An aspartate in a loop of arsenate reductase from Aerococcaceae sets a negative charge between helical residues that offer leucine and glutamine side chains. This site is our target, and the binder is a nanobody. None of these binders has been made or tested, so structures and binding effects alike are predictions.

Target: MYTLIGYKPCSTCRAIEKNLKNLDLPYQYREITEDVPSGKELWQWYQASGESSIKRIMNTSGTLYRELNMKSQLAGRSEQEQLELIAQDGMLIKRPILLTPSGQVYIGKKVAEFLEEMRQGEESSS

Starting nanobody: QVQLQESGGGLVQPGGSLRLSCAASGTTFTLRTMGWYRQAPGKERELVASIMGAGVTNYAESVEGRFTISRDNVKNTLYLQMNSLKPEDTAMYYCRDISDNSWGQGTQVTVSS

Backbone model:
Amino acid sequence: MYTLIGYKPCSTCRAIEKNLKNLDLPYQYREITEDVPSGKELWQWYQASGESSIKRIMNTSGTLYRELNMKSQLAGRSEQEQLELIAQDGMLIKRPILLTPSGQVYIGKKVAEFLEEMRQGEESSS
Amino acid sequence: QVQLQESGGGLVQPGGSLRLSCAASGTTFTLRTMGWYRQAPGKERELVASIMGAGVTNYAESVEGRFTISRDNVKNTLYLQMNSLKPEDTAMYYCRDISDNSWGQGTQVTVSS
């Protein structure tokens, strides 16, 4: 069972849902603004993703990030404390995020890249 | 889709207090980052105070210590308590759902002797 963390108005997130369905991958959907990931979940997902910076799980280009001057508010805090602050509002969190059954985590553009690799592998086996 | 309605503005003397209210409808209030903005004549609209879903607040330097943002999640109402008001606080005050980019119509605050 895959888990897709997304945002319904986001066209990228909707495209990922279509890809999951087309690949016949069973998944559950989690709306990022209604079931907001905890700071602990974000930290665990960041660690599992292998990303080189916690900024990769943050929506740093978003309006809320800029309006609240989040860069200044995050300065001087530990990585875990920064993710606790980001967890205050789901619009501060990068989407989509894909959790695989094997415990792998893909964030942002890497979700589409992972699914494209799966599509290519499926075509090769047919 | 979110509807926001401000109230509580008015005329007040310097040093006085007012409490603004913003009633929200059409969505879940408790997880949204909400804010109060103001626009004085001839100036740009500016963020005055914000409150995140879990209660973390942020204030403009010009109002810190005098204004307090709060919310009542049962009533779906956002508040701005304004104390020690100054003539430079005179502006139209707007409620905003920052996450959803929804604005109220505004309530006028005038601080004059």

Numbering runs sequentially along each chain, with no antibody scheme. At the start, binder Thr33 in CDR1 hydrogen-bonds to that aspartate, target Asp89, and rests against target Leu64 and Leu68. Binder Tyr37 and Arg96 make polar contacts with target Glu67, while CDR2 covers target Gln88. Every mutation is in the binder, and each variant is compared with the template, the best design so far.

There is reason to expect that I98E with S99T, both in CDR3, weakens binding. Binder Ile98 lies against target Leu64 and Glu67, and binder Ser99 hydrogen-bonds to target Asp89. The variant has no reliable pose, but a new carboxylate beside Glu67 is a plausible cost.

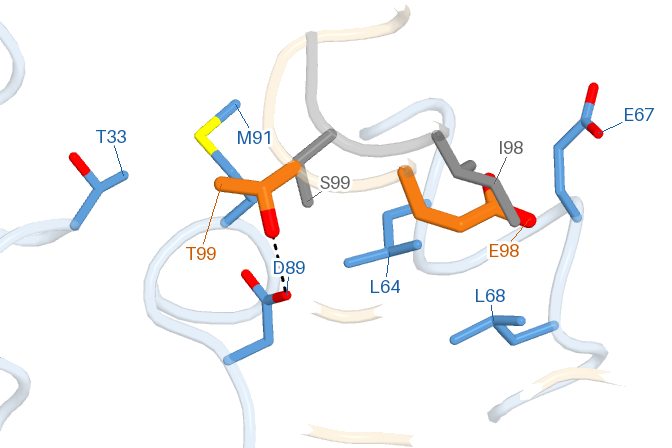
I98E and S99T near target Leu64, Glu67 and Asp89, with old side chains gray, new ones orange and target residues blue. In every panel, a dashed line is a polar contact in that particular model; the text follows the consensus of the predictions, so the two can differ.

Once T28Y, N58K and D100T are introduced, binding is expected to increase. In CDR1, Tyr28 reaches target Glu34, where threonine had no lasting contact. In CDR2, Lys58 settles against target Leu68, which asparagine only grazed, and CDR3 Thr100 brushes target Tyr7. We cannot divide the credit, and all three enter the template.

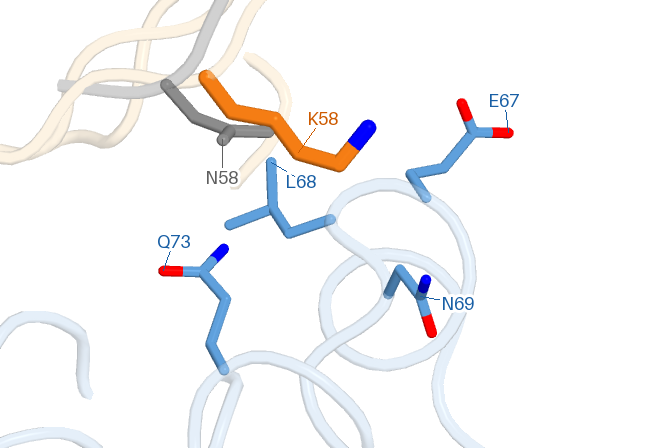
N58K beside target Glu67, Leu68, Asn69 and Gln73.

The T33V, K58S variant is predicted to bind far worse, and it finds no dependable pose. Valine keeps threonine's shape but lacks a hydroxyl to offer target Asp89, while serine is probably too short to replace lysine against target Leu68. Either could matter.

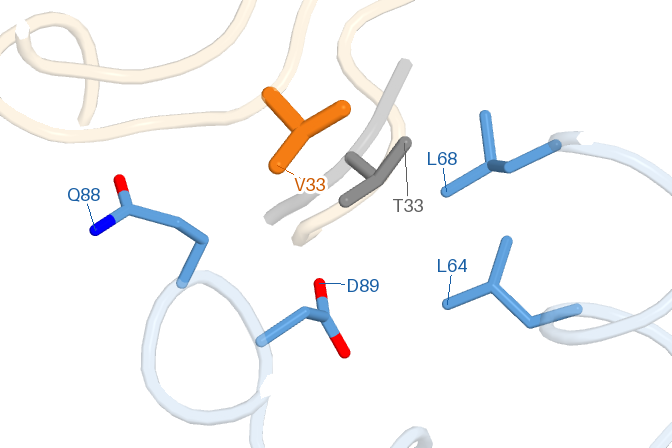
T33V among target Leu64, Leu68, Gln88 and Asp89.

With L31V and A54G, computed binding comes out about equal to the template's. The shorter Val31 keeps target Val36 but loses Glu34. Position 54 still skims target Gln88, and binder Gly53 gains a backbone hydrogen bond to it. Loss and gain may cancel, and the template stands.

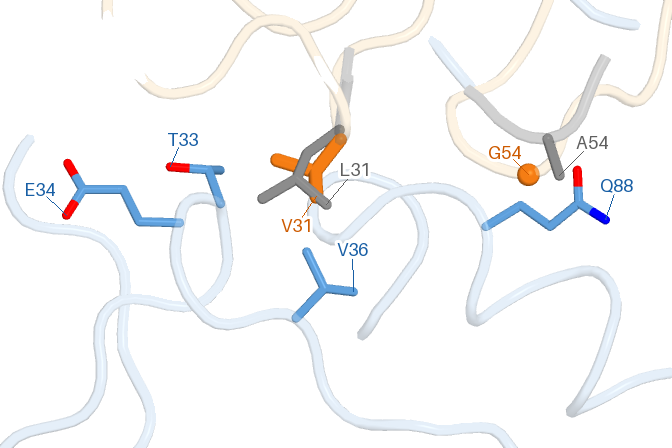
L31V and A54G with target Thr33, Glu34, Val36 and Gln88.

Set against the template, the G53R, A54N variant is predicted to bind far tighter. Gly53 has no steady contact, whereas Arg53 lies along target Gln88 and hydrogen-bonds to the backbone of target Ala87 and Gln88. Asn54 also presses on Gln88, which alanine hardly reached. Backbone carbonyls are natural partners for arginine's donors, though the gain belongs to the pair, and both are kept.

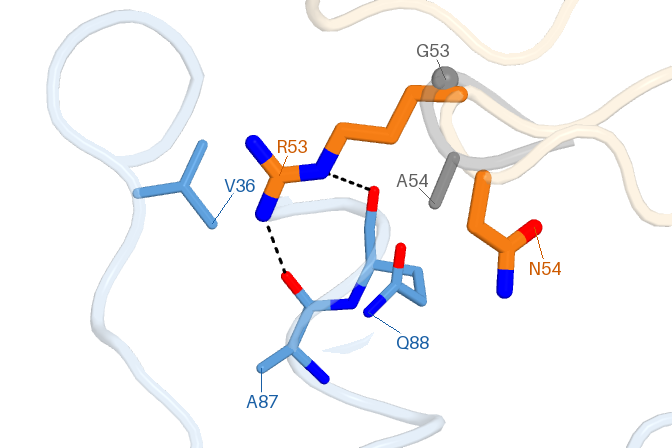
G53R and A54N near target Val36, Ala87 and Gln88.

The modelled interaction suffers with Y28F, R32N and S99G. Phe28 loses tyrosine's hydrogen bond and packing with target Glu34, and Gly99 gives up serine's bond to target Asp89. Asn32 keeps arginine's bond to the backbone of target Thr33 and adds contact with Asp89. Binder Arg53 also loses its bonds to the target backbone, so the damage may spread beyond the mutated positions.

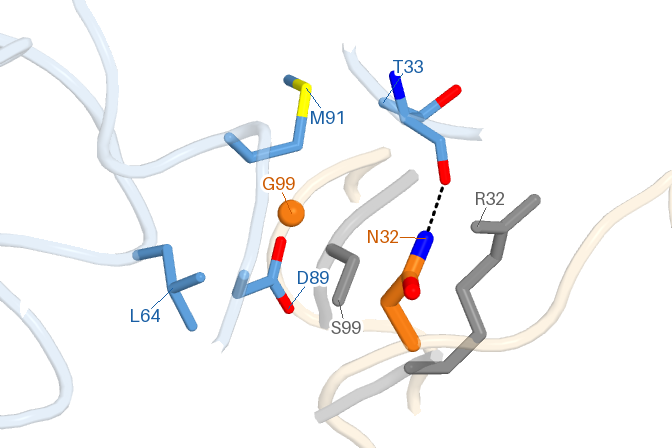
R32N and S99G with target Thr33, Leu64, Asp89 and Met91.

We can expect S99G alone to strengthen binding. The hydrogen bond to target Asp89 goes, and glycine merely brushes target Leu64 and Met91, but binder Ile98 gains packing against target Glu67. Removing the side chain may let CDR3 settle more comfortably, so a hydrogen bond is not always worth keeping. Gly99 joins the template.

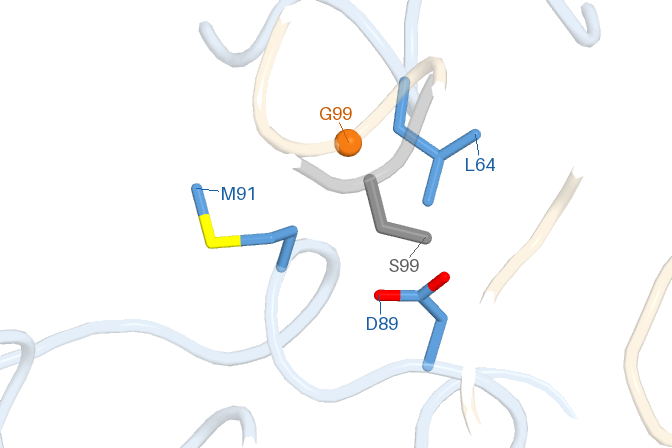
S99G beside target Leu64, Asp89 and Met91.

When L31D and T33G are combined, binding is expected to fall sharply, and no credible pose emerges. Aspartate puts negative charge where leucine lay against target Glu34. Glycine removes the side chain that met target Leu64 and Asp89. Both are plausible liabilities.

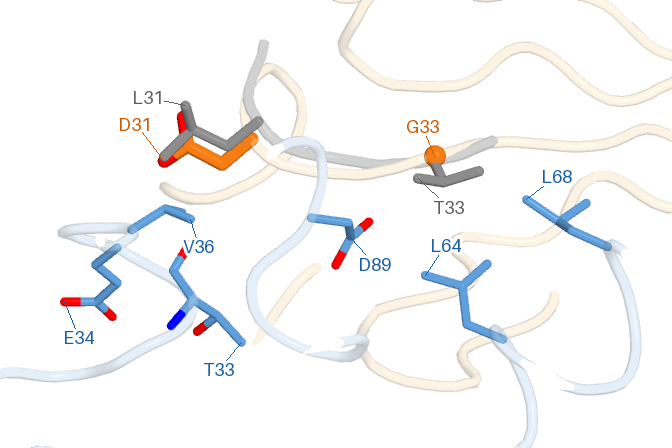
L31D and T33G laid onto the earlier pose, near target Glu34, Leu64 and Asp89.

The T33N variant is predicted to bind much worse, again without a reliable pose. Asparagine can donate hydrogen bonds, so polarity alone seems insufficient here. Threonine's compact branch probably presents a hydroxyl to target Asp89 while fitting against target Leu64.

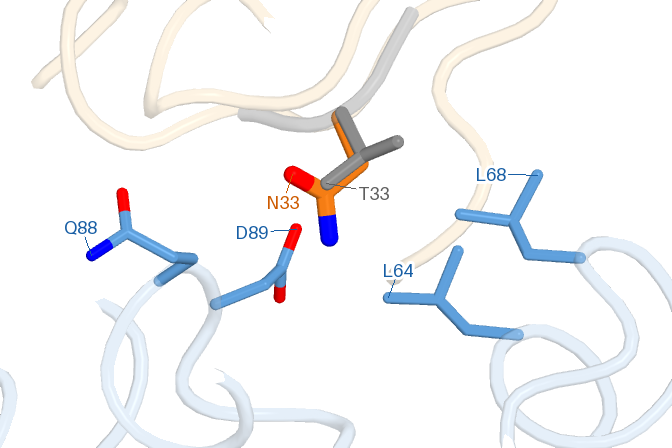
T33N laid onto the earlier pose, among target Leu64, Leu68, Gln88 and Asp89.

With Y28G, N54G and I98L, computed binding comes out far weaker. Gly28 abandons target Glu34, and Gly54 keeps a backbone bond to target Gln88 but loses the packing. Leu98 stays on target Leu64 and trades Glu67 for Leu68. Stripping away two contacting side chains may explain the loss, though no mutation is isolated.

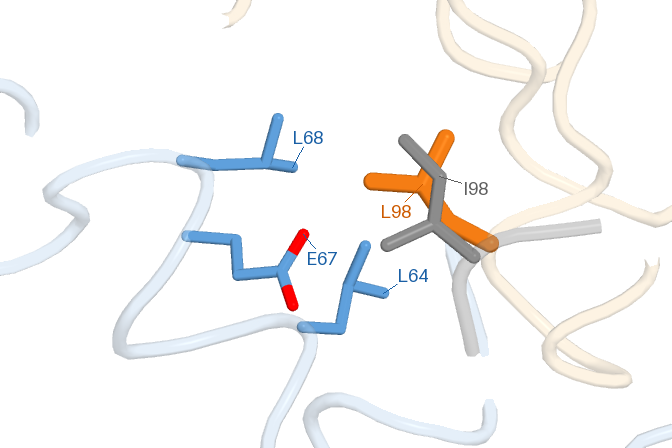
I98L against target Leu64, Glu67 and Leu68.

Compare Y28F alone with the template, and the two are predicted to bind about the same. The ring still lies against target Glu34 without the hydrogen bond, which suggests that the hydroxyl adds little. The template keeps tyrosine.

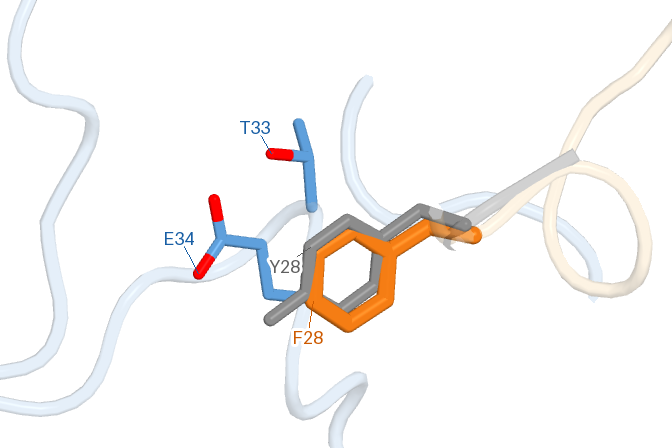
Y28F beside target Thr33 and Glu34.

The predicted interaction suffers greatly with Y28A and R53Y. Alanine falls short of target Glu34, and Tyr53 only grazes target Gln88, without arginine's bonds to the target backbone. An aromatic ring apparently cannot stand in for arginine here, although the loss at position 28 confounds the comparison.

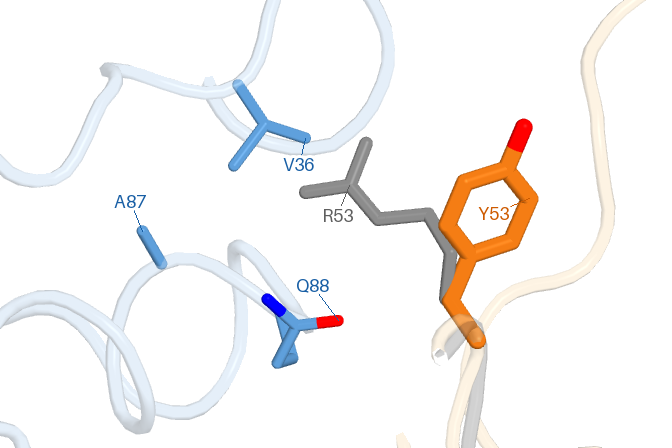
R53Y near target Val36, Ala87 and Gln88.

Y28K should, by prediction, make binding neither stronger nor weaker. Like tyrosine, lysine lies against target Glu34, and it adds a salt bridge and a bond to that residue's backbone. Binder Arg32 pairs with Glu34 too. These charge pairs bring no clear gain, perhaps because water competes for them, and the template is unchanged.

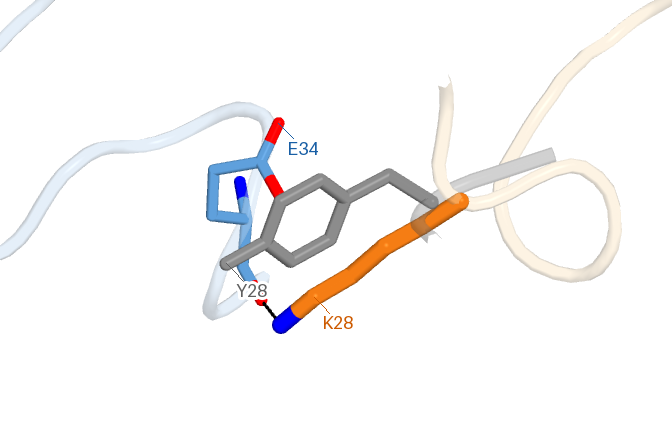
Y28K beside target Glu34.

Once Y28F is paired with G99F, binding is expected to decrease steeply. The nanobody adopts a different pose, in which Phe28 leaves target Glu34 and Phe99 meets target Leu68, Met70, Leu85, Gln88 and Leu92. Since Y28F alone is neutral, the likely cause is a ring too bulky for glycine's place in the original pose.

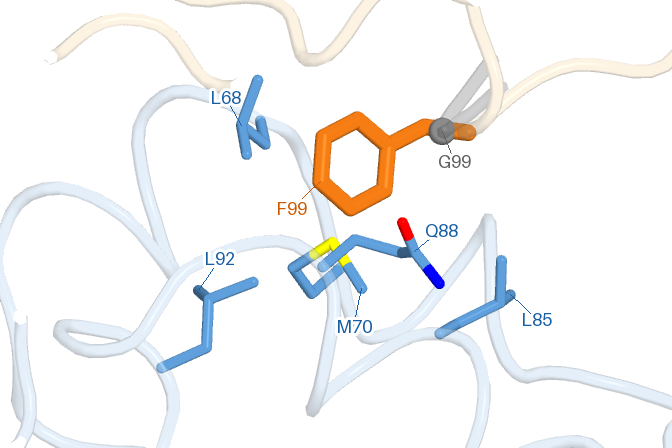
G99F with target Leu68, Met70, Leu85, Gln88 and Leu92, the old binder laid onto the new pose.

The Y28N, R32L variant binds far worse in the model. Asn28 scarcely reaches target Glu34, and binder Leu31 loses that contact too. Leu32 nestles against target Thr33, Val36 and Asp89 but lacks arginine's bond to the Thr33 backbone. The added packing seems not to repay these losses.

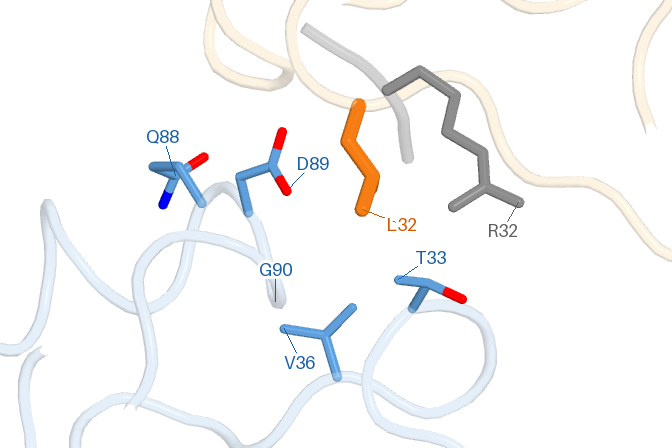
R32L among target Thr33, Val36, Gln88, Asp89 and Gly90.

With T33Y, predicted binding comes out much weaker, and no trustworthy pose is found. Tyrosine has a hydroxyl, but carries it on a long ring that probably cannot fit where threonine sits between target Leu64 and Asp89.

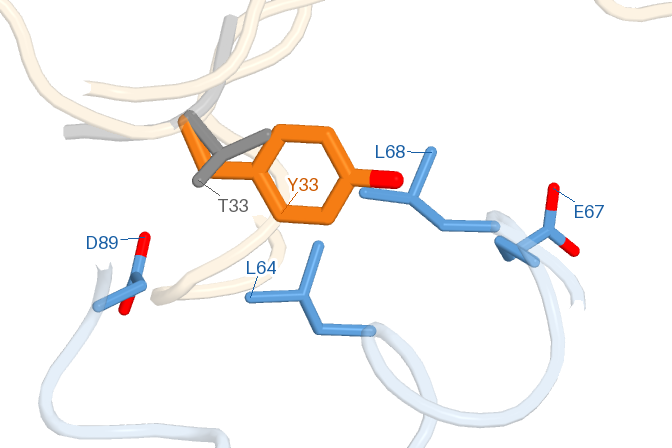
T33Y laid onto the earlier pose, among target Leu64, Glu67, Leu68 and Asp89.

Next to the template, the L31P, R53L, R96L variant is predicted to bind far more weakly. Pro31 leaves target Glu34, and Leu53 loses the bonds to the backbone of target Ala87 and Gln88. In CDR3, Leu96 drops arginine's faint contact with target Thr63 and Glu67. Removing two positive charges near an acidic surface may add to the cost.

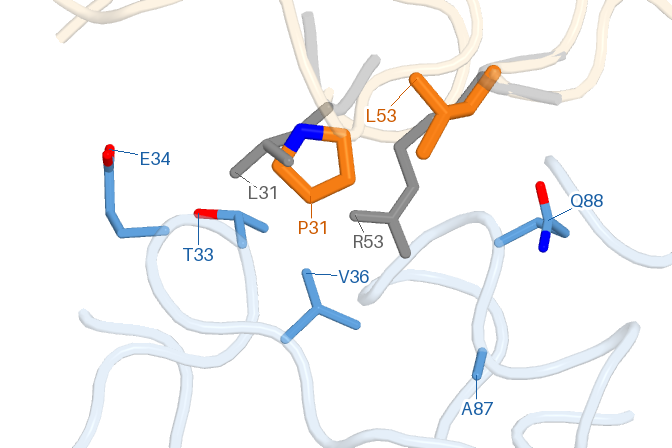
L31P and R53L near target Glu34, Val36, Ala87 and Gln88.

The modelled interaction is essentially unaffected by R32H. Histidine preserves the hydrogen bond to the backbone of target Thr33, and binder Leu31 gains contact with target Val36. A full positive charge thus seems unnecessary at position 32, and the template stays.

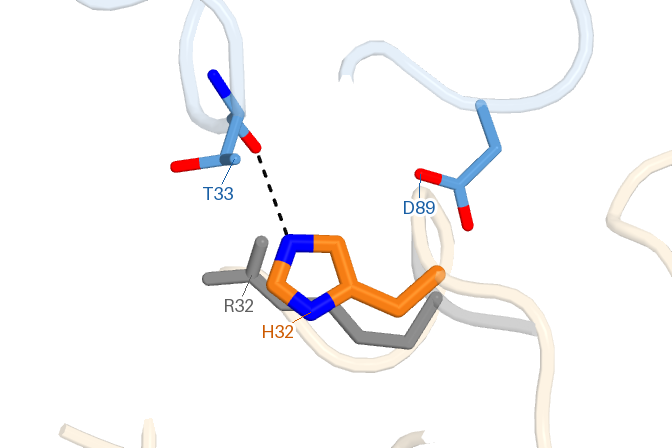
R32H beside target Thr33 and Asp89.

The best design overall carries T28Y, G53R, A54N, N58K, S99G and D100T. Its interface is confidently modelled, and it is predicted to bind far better than the starting nanobody.

Final nanobody: QVQLQESGGGLVQPGGSLRLSCAASGTYFTLRTMGWYRQAPGKERELVASIMRNGVTKYAESVEGRFTISRDNVKNTLYLQMNSLKPEDTAMYYCRDIGTNSWGQGTQVTVSS

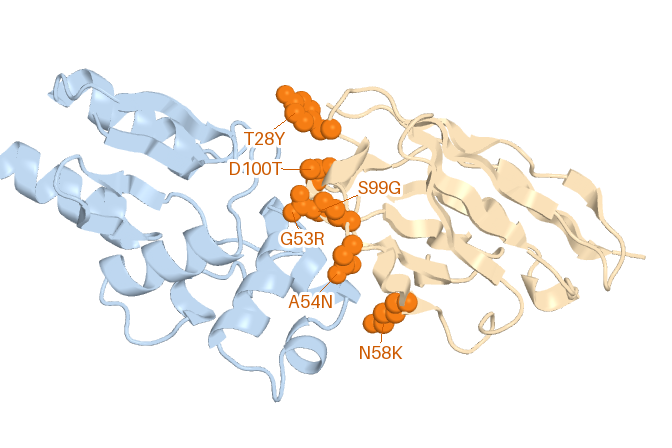
The final complex, with the target pale blue, the binder pale orange and the side chains that differ from the start as orange spheres.

The predictions favor threonine at binder position 33, bonding to target Asp89 beside Leu64, and every variant that replaces it loses a reliable pose. They also favor Arg53 and Asn54 together, engaging target Gln88 and the adjoining backbone. Target Glu34 seems to want a side chain long enough to reach it from binder position 28, with tyrosine, phenylalanine and lysine about equal. Binder position 32 accepts arginine or histidine for bonding to the backbone of target Thr33.

In CDR3, the predicted preference is Ile98 against target Leu64 and Glu67, followed by glycine at 99, while framework Tyr37 retains its bond to Glu67. Avoid replacing binder Thr33 or putting bulk at 99. On the weaker evidence of combined mutations, also avoid acids at binder positions 31 and 98, short side chains at 28, and leucine or tyrosine at 53.